Designing an antibody Fv against a Ferrovum transcriptional regulator

This site mixes small nonpolar patches with charged and amide side chains. A binder has to cover the greasy parts while leaving the polar groups with water or a hydrogen-bond partner. The target is a transcriptional regulator from Ferrovum, possibly just one domain of it.

Target sequence: MKPILLAYLRTLSVSQKDELAHACNTSIGYIRKACSKGQLLSPERCVLIEQISQGVVTRKDLRPDDWHLIWPEKKQDWSMPLTQGSTN

Starting Fv: VH: EVQLVESGGGLVQPGGSLRLSCAASGFTLSSYTMNWVRQAPGKGLEWVANIFVVTGSAYYVDSVRGRFTISRDNAKNSLYLQMNSLRAEDTAVYYCARGFIDEDGYPTRAFGYWGQGTLVTVSS VL: DIQMTQSPSTLSASVGDRVTITCRASQSIYYFLAWYQQKPRKAPKLLIYKTSLLLSGVPSRFSGSGSGTEFTLTISSLQPDDFATYYCQQGFAAPVTFGGGTKVEIK

This is the structural model for those sequences.
């Protein structure tokens, strides 16, 4: 779901938006346009956005219908509730 | 065992400088977003700065931008905070903190590991 | 910046009491809220992240709830080890910001 992405982007300064877009090899304009048109971001960009946002926007948020097919190693999110974290 | 040990605090006059160090053990410091968080005596917590793991970029709270510089030395597995043009309101215990990654591998903006802090006192 | 307001600032309670601490955000932070415990002259300890997810090793008497702008930390039966100051922290918008703290004291 892309509404959380747009909400997150509104929390960023201009320079922070430019850094996110640069790291994703794209522009903020492209990201916003993809959201408004319902277009999916590439799997690579989804992973980068998840890492840059430090989990505010996840790859599951960005690709709700096929994330489990692209990242089968993340099946834990699909089949188990996130009721407990671990210390690291 | 993950450990963070801060050092370099002390008494300094307004306008002075200090360099804080945070020695990390039990993990590779460059693999995590590292943070400085401070707490003025008898007060609450304030995030100060971080080095973001993905981009390597440094970010600062507005009140210290231009005066403080966060950096790291990967060979020494250490994080630093260079503090210049110090003011009385910078008086605080400074904590080094590592970003928390949950058991499912999701990054968070919470702080899972903290050092015990180093006191910086800025007074005449 | 997102302002985090905790209430009460101080709370007196006895062992065995149910304790509830509230945290209000100045704008929606969705579920990106963490709770910390801090004892005097010690570093904060992360208890809960993403509103309700307990870290491993945190006693099950601690629970978190809420969403959007209103959040609570509950201790179902207060124990002697639980007398401390508690802070909420939003992780939605940079910079991350903390509540002013709630000191839980023995009655």
């Amino acid at each position: 779901m892309k509404p959380i992405l747009l909400a997150y982007l509104r929390t960023l300064s201009v320079s922070q938006k430019d850094e996110l877009a640069h790291a994703c090899n794209t522009s903020i304009g492209y990201i916003r346009k993809a959201c408004s048109k319902g277009q999916l971001l590439s799997p690579e960009r989804c992973v980068l956005i998840e890492q840059i946002s430090q989990g505010v926007v996840t790859r599951k948020d960005l690709r709700p219908d096929d994330w489990h097919l692209i990242w089968p190693e993340k099946k834990q999110d699909w089949s188990m509730p996130l009721t407990q974290g671990s210390t690291n | 065992e993950v450990q963070l040990v801060e050092s370099g605090g002390g008494l300094v006059q307004p306008g002075g400088s200090l360099r804080l160090s945070c020695a990390a053990s039990g993990f590779t410091l460059s693999s995590y977003t590292m943070n400085w968080v401070r707490q003025a005596p008898g007060k609450g917590l304030e995030w100060v700065a971080n080095i973001f793991v993905v981009t390597g970029s440094a970010y600062y709270v507005d009140s210290v931008r231009g005066r403080f510089t966060i950096s790291r030395d990967n060979a020494k597995n250490s994080l630093y905070l260079q503090m210049n043009s110090l003011r009385a309101e910078d008086t605080a215990v400074y904590y080094c903190a590592r970003g928390f990654i949950d058991e499912d591998g999701y990054p968070t903006r919470a702080f899972g590991y903290w050092g015990q802090g180093t006191l910086v006192t800025v007074s005449s | 910046d997102i302002q985090m307001t905790q209430s009460p600032s101080t709370l007196s309670a006895s062992v065995g009491d149910r304790v509830t601490i509230t945290c209000r955000a100045s704008q929606s932070i969705y579920y990106f809220l963490a709770w910390y415990q801090q004892k005097p002259r010690k570093a904060p300890k992360l208890l809960i992240y993403k509103t309700s997810l307990l870290l491993s090793g945190v006693p099950s008497r601690f629970s978190g709830s809420g969403s959007g702008t209103e959040f609570t930390l509950t201790i179902s039966s207060l124990q002697p080890d639980d007398f401390a100051t508690y802070y909420c922290q939003q992780g939605f918008a940079a910079p991350v910001t903390f509540g002013g703290g709630t000191k839980v004291e023995i009655k």

All structures and outcomes here are computed, with binding judged from models of the complex and never measured. Numbering runs sequentially along each chain. Binder residues are marked VH or VL, and unmarked residues are the target's. Each mutant is built on the running best and compared with it.

What happens with Y to R at position 113 in VH CDR3, together with F to Q at position 32 in VL CDR1?

Prediction: Affinity decreases, and the model finds no reliable pose. VH Y113 has no steady target contact, while VL F32 rests on V56. A polar amide may cover that valine poorly, but either swap could be responsible.

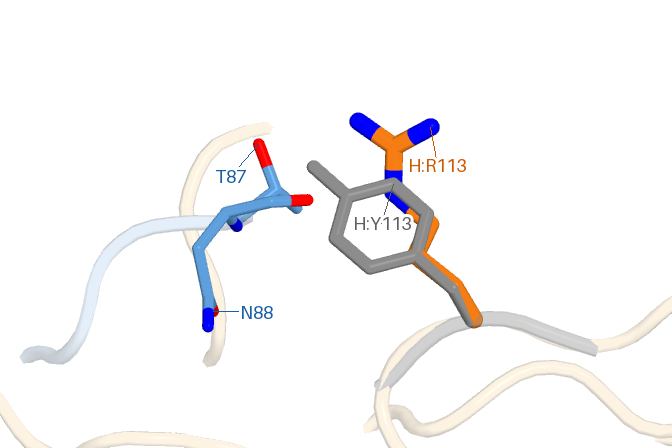
VH Y113R near T87 and N88, laid onto the earlier pose, with the old side chain gray, the new one orange and target residues blue. In every panel, a dashed line is a polar contact in that particular model; the text goes by what most predictions agree on, which may be fewer bonds.

How does the Fv fare with F to L at position 32 in VL CDR1 and F to L at position 92 in VL CDR3?

Prediction: It underperforms in silico, with no trustworthy pose. Both rings lie against V56, and VL F92 also covers A7, Y8 and T11. Leucine is still hydrophobic, so size or flatness may matter at one or both positions.

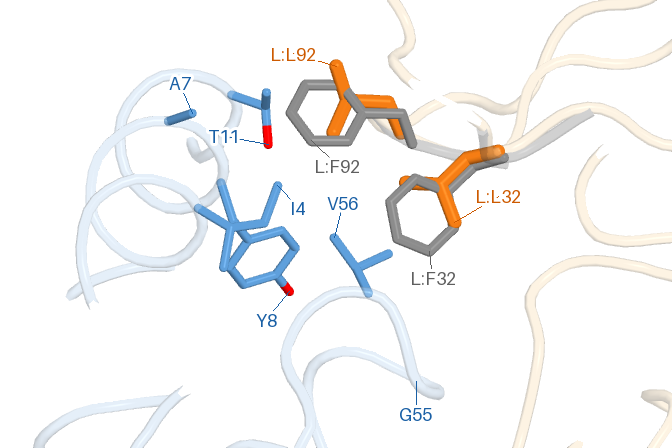
VL F32L and F92L, laid onto the earlier pose, with I4, A7, Y8, T11 and V56.

What about Y to F at position 30 in VL CDR1?

Prediction: Affinity is about unchanged, and the swap is not kept. Either ring sits against I4 and A7, so the hydroxyl seems dispensable. Elsewhere, VH Y106 replaces VH D104 as a hydrogen-bond partner of K74.

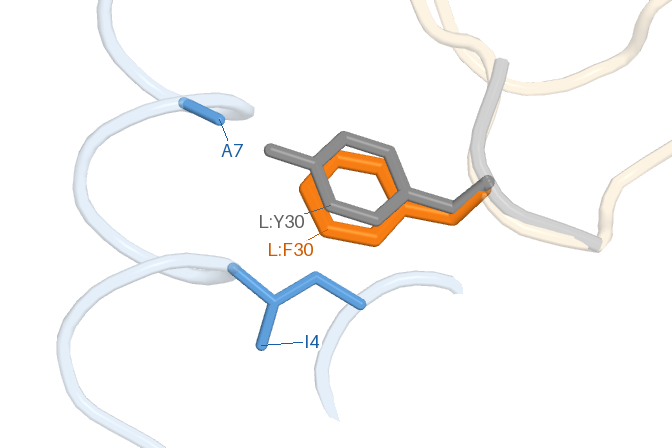
VL Y30F with I4 and A7.

And Y to K at position 30 in VL?

Prediction: Binding is weaker in the model, which cannot settle on a pose. I4 and A7 offer nothing to balance a charge, and a flexible lysine probably covers them less well than either ring.

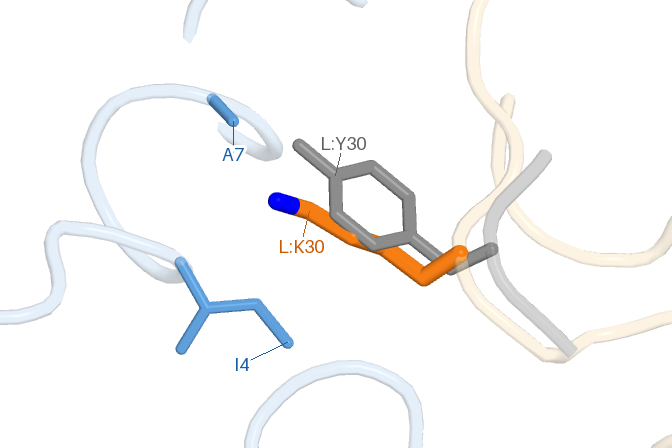
VL Y30K with I4 and A7.

What follows from P to A at position 107 in VH CDR3?

Prediction: The swap is expected to reduce affinity, and the pose becomes uncertain. Proline lies against Q51 and Q54 and restricts the backbone. Alanine may give up both contact surface and loop rigidity.

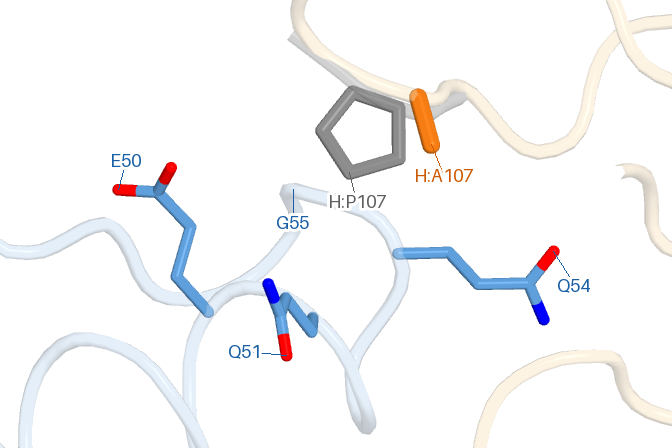
VH P107A with E50, Q51, Q54 and G55.

What does T to N at position 33 in VH CDR1 do?

Prediction: Affinity rises in the model, and this mutant becomes the running best. The pose shifts, but both residues only graze Q54. An amide is a plausible partner for glutamine, although these contacts do not explain the gain.

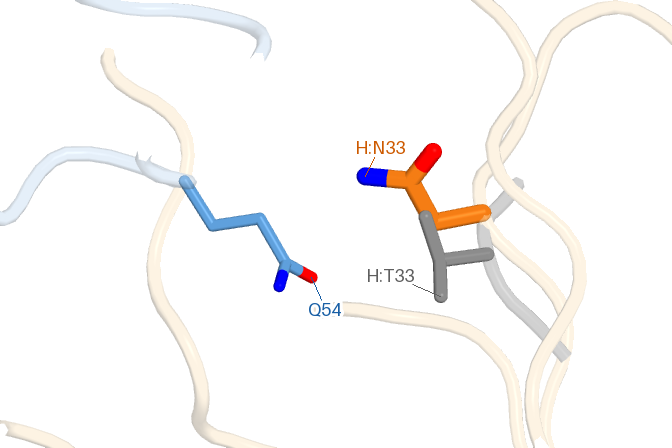
VH T33N with Q54.

How about L to I at position 55 in VL CDR2?

Prediction: Affinity holds roughly level, so leucine stays. The pose moves, but neither of these similar side chains makes steady contact with the target.

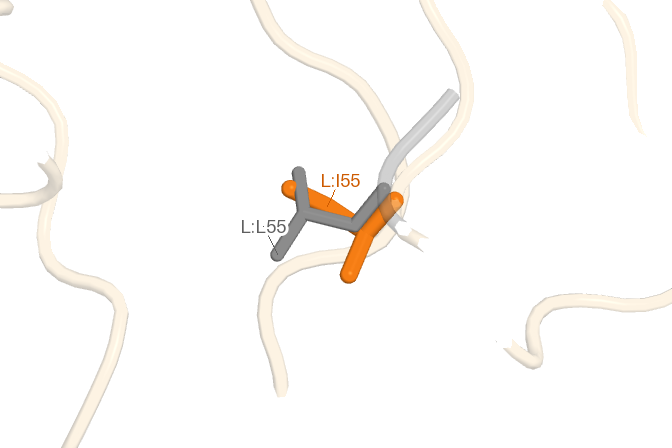
VL L55I, with no target residue close enough to draw.

What comes of D to G at position 104 in VH CDR3?

Prediction: The mutant outperforms in silico and is the new running best. The hydrogen bond to K74 uses the binder's backbone, so it survives removal of the side chain. The pose shifts and VH V54 leaves I52. Glycine may let the loop settle more comfortably, or shedding the charge may help.

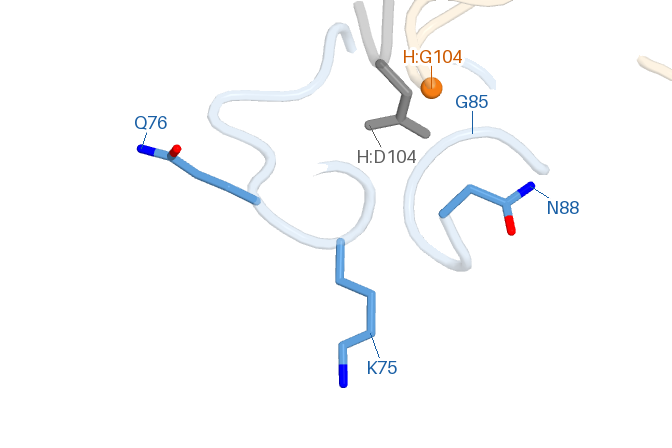
VH D104G with K75, Q76, G85 and N88.

What is the effect of D to W at position 102 in VH CDR3?

Prediction: Computed affinity falls sharply. The aspartate has no steady target contact, whereas tryptophan reaches L82. However, the pose shifts, VH Y106 loses E50 and R59, and VH R109 loses its hydrogen bond to the S53 backbone. The new contact seems to come at the expense of more useful ones.

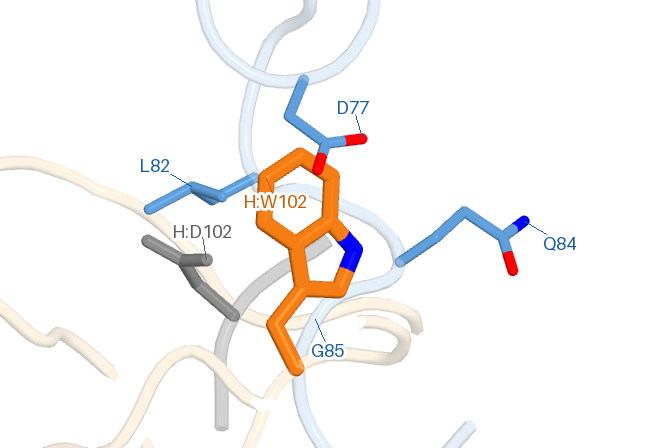
VH D102W with D77, L82, Q84 and G85.

And D to F at position 102 in VH?

Prediction: It underperforms in silico, though less severely than tryptophan. The ring just brushes G85. In the shifted pose, VH Y106 gains G55 and W78 and VH V54 regains I52, but VH P107 leaves E50, and the R59 contact and S53 bond again disappear. Either bulk or loss of the aspartate may distort the loop.

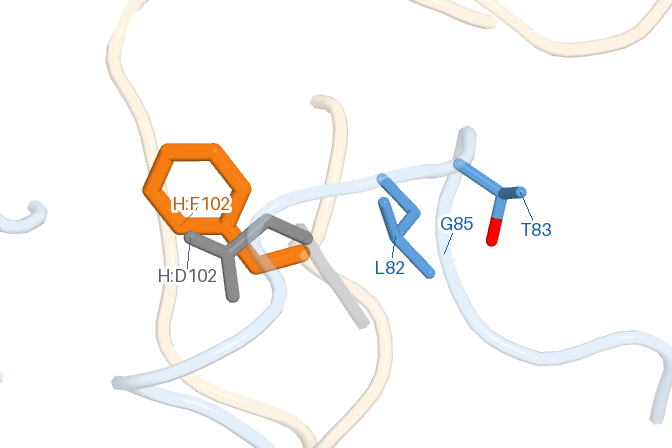
VH D102F with L82, T83 and G85.

How does Y to W at position 106 in VH CDR3 turn out?

Prediction: The swap is expected to enhance affinity and joins the running best. Tryptophan keeps tyrosine's contacts with E50, T58, R59 and K74, trades K60 for W67 and D77, and hydrogen-bonds to the K75 backbone. Its broad ring and NH donor seem to suit this partly polar surface, even though VH P107 leaves Q51 as the pose shifts.

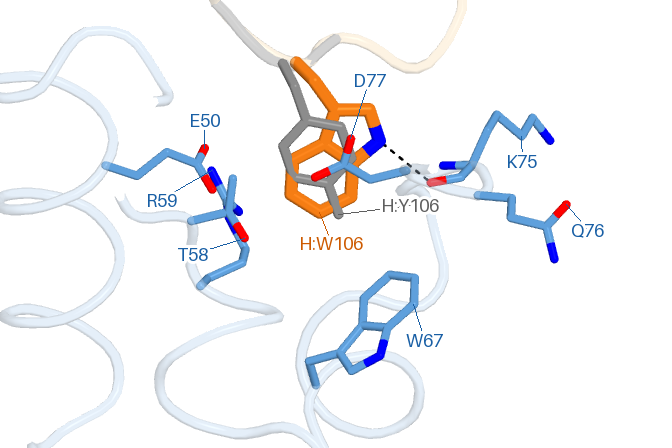
VH Y106W with E50, T58, R59, W67, K75, Q76 and D77.

What about W to F at position 106 in VH?

Prediction: Modelled affinity decreases. The pose shifts and phenylalanine reverts to tyrosine's contacts, without W67, D77 or the backbone bond. This suggests that tryptophan's size, its donor or both matter beyond aromatic character alone.

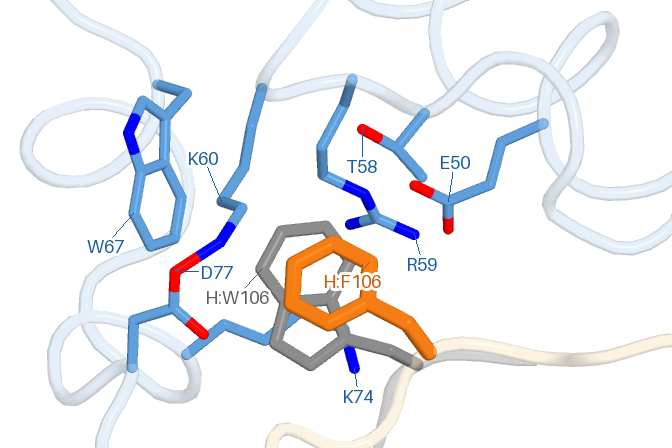
VH W106F with E50, T58, R59, K60, W67, K74 and D77.

What happens with R to Y at position 109 in VH CDR3?

Prediction: Binding is expected to be weaker. Arginine hydrogen-bonds to the S53 backbone and lies along Q54 and V56, while tyrosine makes only a main-chain bond with Q54. The shifted pose brings VH V54 to L48 and VL F92 to Y8, but separates VH N33 and VH P107 from Q54, and VL Y30 from I4. A rigid ring probably cannot match arginine's flexible reach.

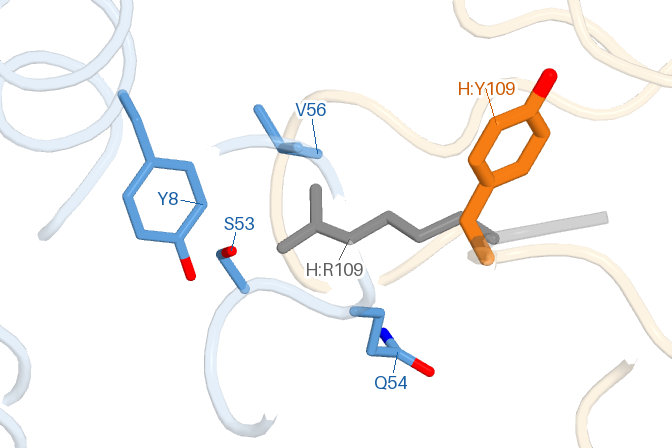
VH R109Y with Y8, S53, Q54 and V56.

What does Y to G at position 59 in VH CDR2 do?

Prediction: Computed affinity changes little, and tyrosine is retained. Its hydrogen bond to E19 vanishes, as do those from VH N33 to Q54 and VH R109 to S53, while VH T55 gains I52. These bonds may be worth little individually, or the new packing may compensate.

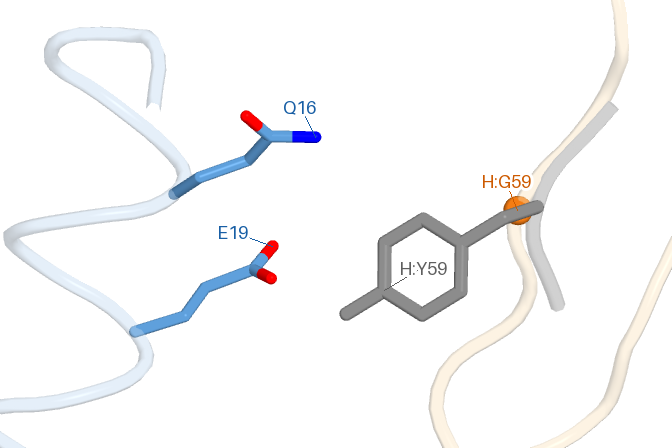
VH Y59G with Q16 and E19.

How about Y to A at position 31 with F to L at position 32, both in VL CDR1?

Prediction: Affinity falls in the model. Alanine loses tyrosine's contact with S79, and leucine keeps V56 but no longer reaches I4. The pose shifts and VH Y59 gains Q16. Thinner coverage by this loop is a likely cause, though the two swaps cannot be separated.

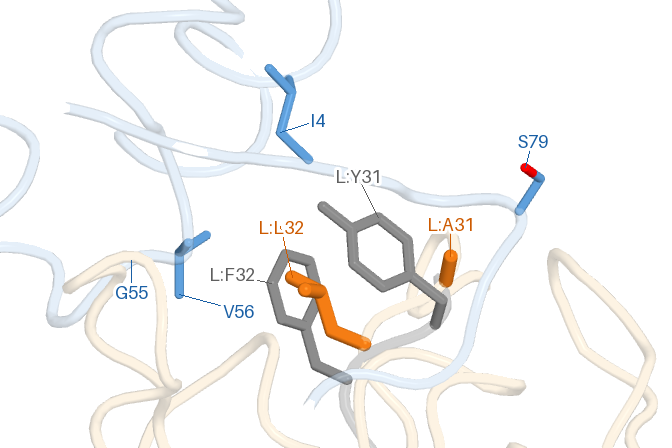
VL Y31A and F32L with I4, G55, V56 and S79.

What follows from G to F at position 105 in VH CDR3?

Prediction: The mutant underperforms in silico. Its backbone still bonds to K74 and VH S57 gains a bond to E19, so the contacts do not explain the loss. The ring finds no partner, and the loop may need glycine's freedom.

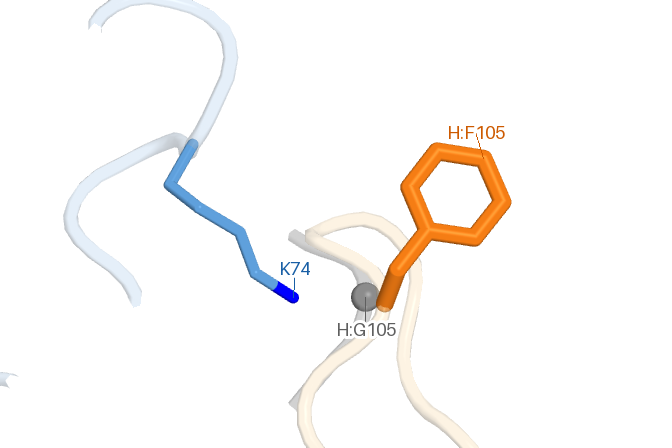
VH G105F with K74.

What comes of F to L at position 52 in VH CDR2, together with G to S at position 99 in VH CDR3?

Prediction: Modelled binding is stronger, and both swaps are kept. Leucine stays on Q54 but releases I52, which VH T55 picks up. Serine grazes Q54, where glycine has no steady contact. VH N33 loses its bond to Q54, and VH W106 now bonds to the backbone of Q76 instead of K75. The fit around Q54 may improve, but neither swap can be credited alone.

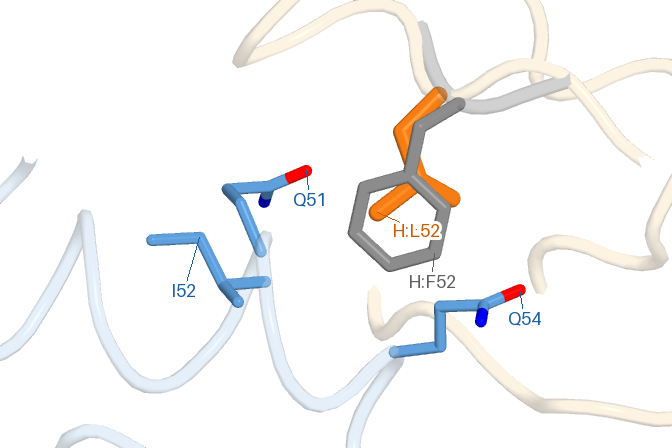
VH F52L and G99S with Q51, I52 and Q54.

This last mutant is the best overall, with a confidently modelled interface and much stronger predicted binding than the start. It carries T33N, F52L, G99S, D104G and Y106W, all in VH.

Final Fv: VH: EVQLVESGGGLVQPGGSLRLSCAASGFTLSSYNMNWVRQAPGKGLEWVANILVVTGSAYYVDSVRGRFTISRDNAKNSLYLQMNSLRAEDTAVYYCARSFIDEGGWPTRAFGYWGQGTLVTVSS VL: DIQMTQSPSTLSASVGDRVTITCRASQSIYYFLAWYQQKPRKAPKLLIYKTSLLLSGVPSRFSGSGSGTEFTLTISSLQPDDFATYYCQQGFAAPVTFGGGTKVEIK

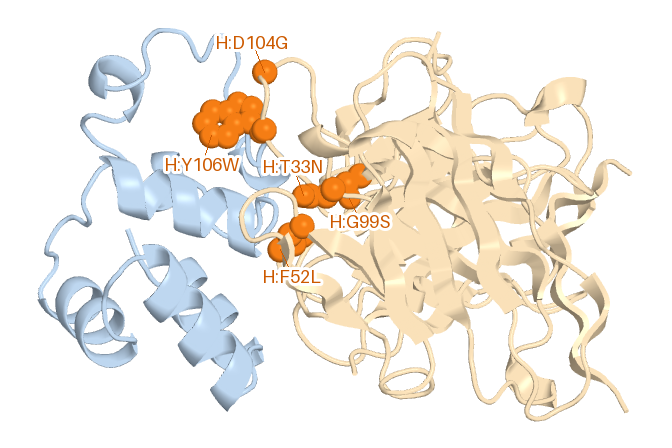
The final complex, with the target pale blue, the binder pale orange and the changed side chains as orange spheres.

The predictions favor an interface built around VH CDR3: tryptophan at VH 106 against E50, T58, R59, W67, K74 and D77, proline at VH 107 beside Q54, and arginine at VH 109 reaching S53, Q54 and V56. They favor glycines at VH 104 and 105, whose backbones bond to K74. Around Q54 they prefer asparagine at VH 33 and, as a pair, leucine at VH 52 with serine at VH 99.

They also favor aromatic cover from VL over I4, A7, T11 and V56. Tyrosine or phenylalanine serves at VL 30, while the case for rings at VL 31, 32 and 92 rests only on paired swaps. VH 59 and VL 55 tolerate the changes tried. The models argue against lysine at VL 30, bulky rings at VH 102 or 105, a smaller ring at VH 106, alanine at VH 107 and tyrosine at VH 109.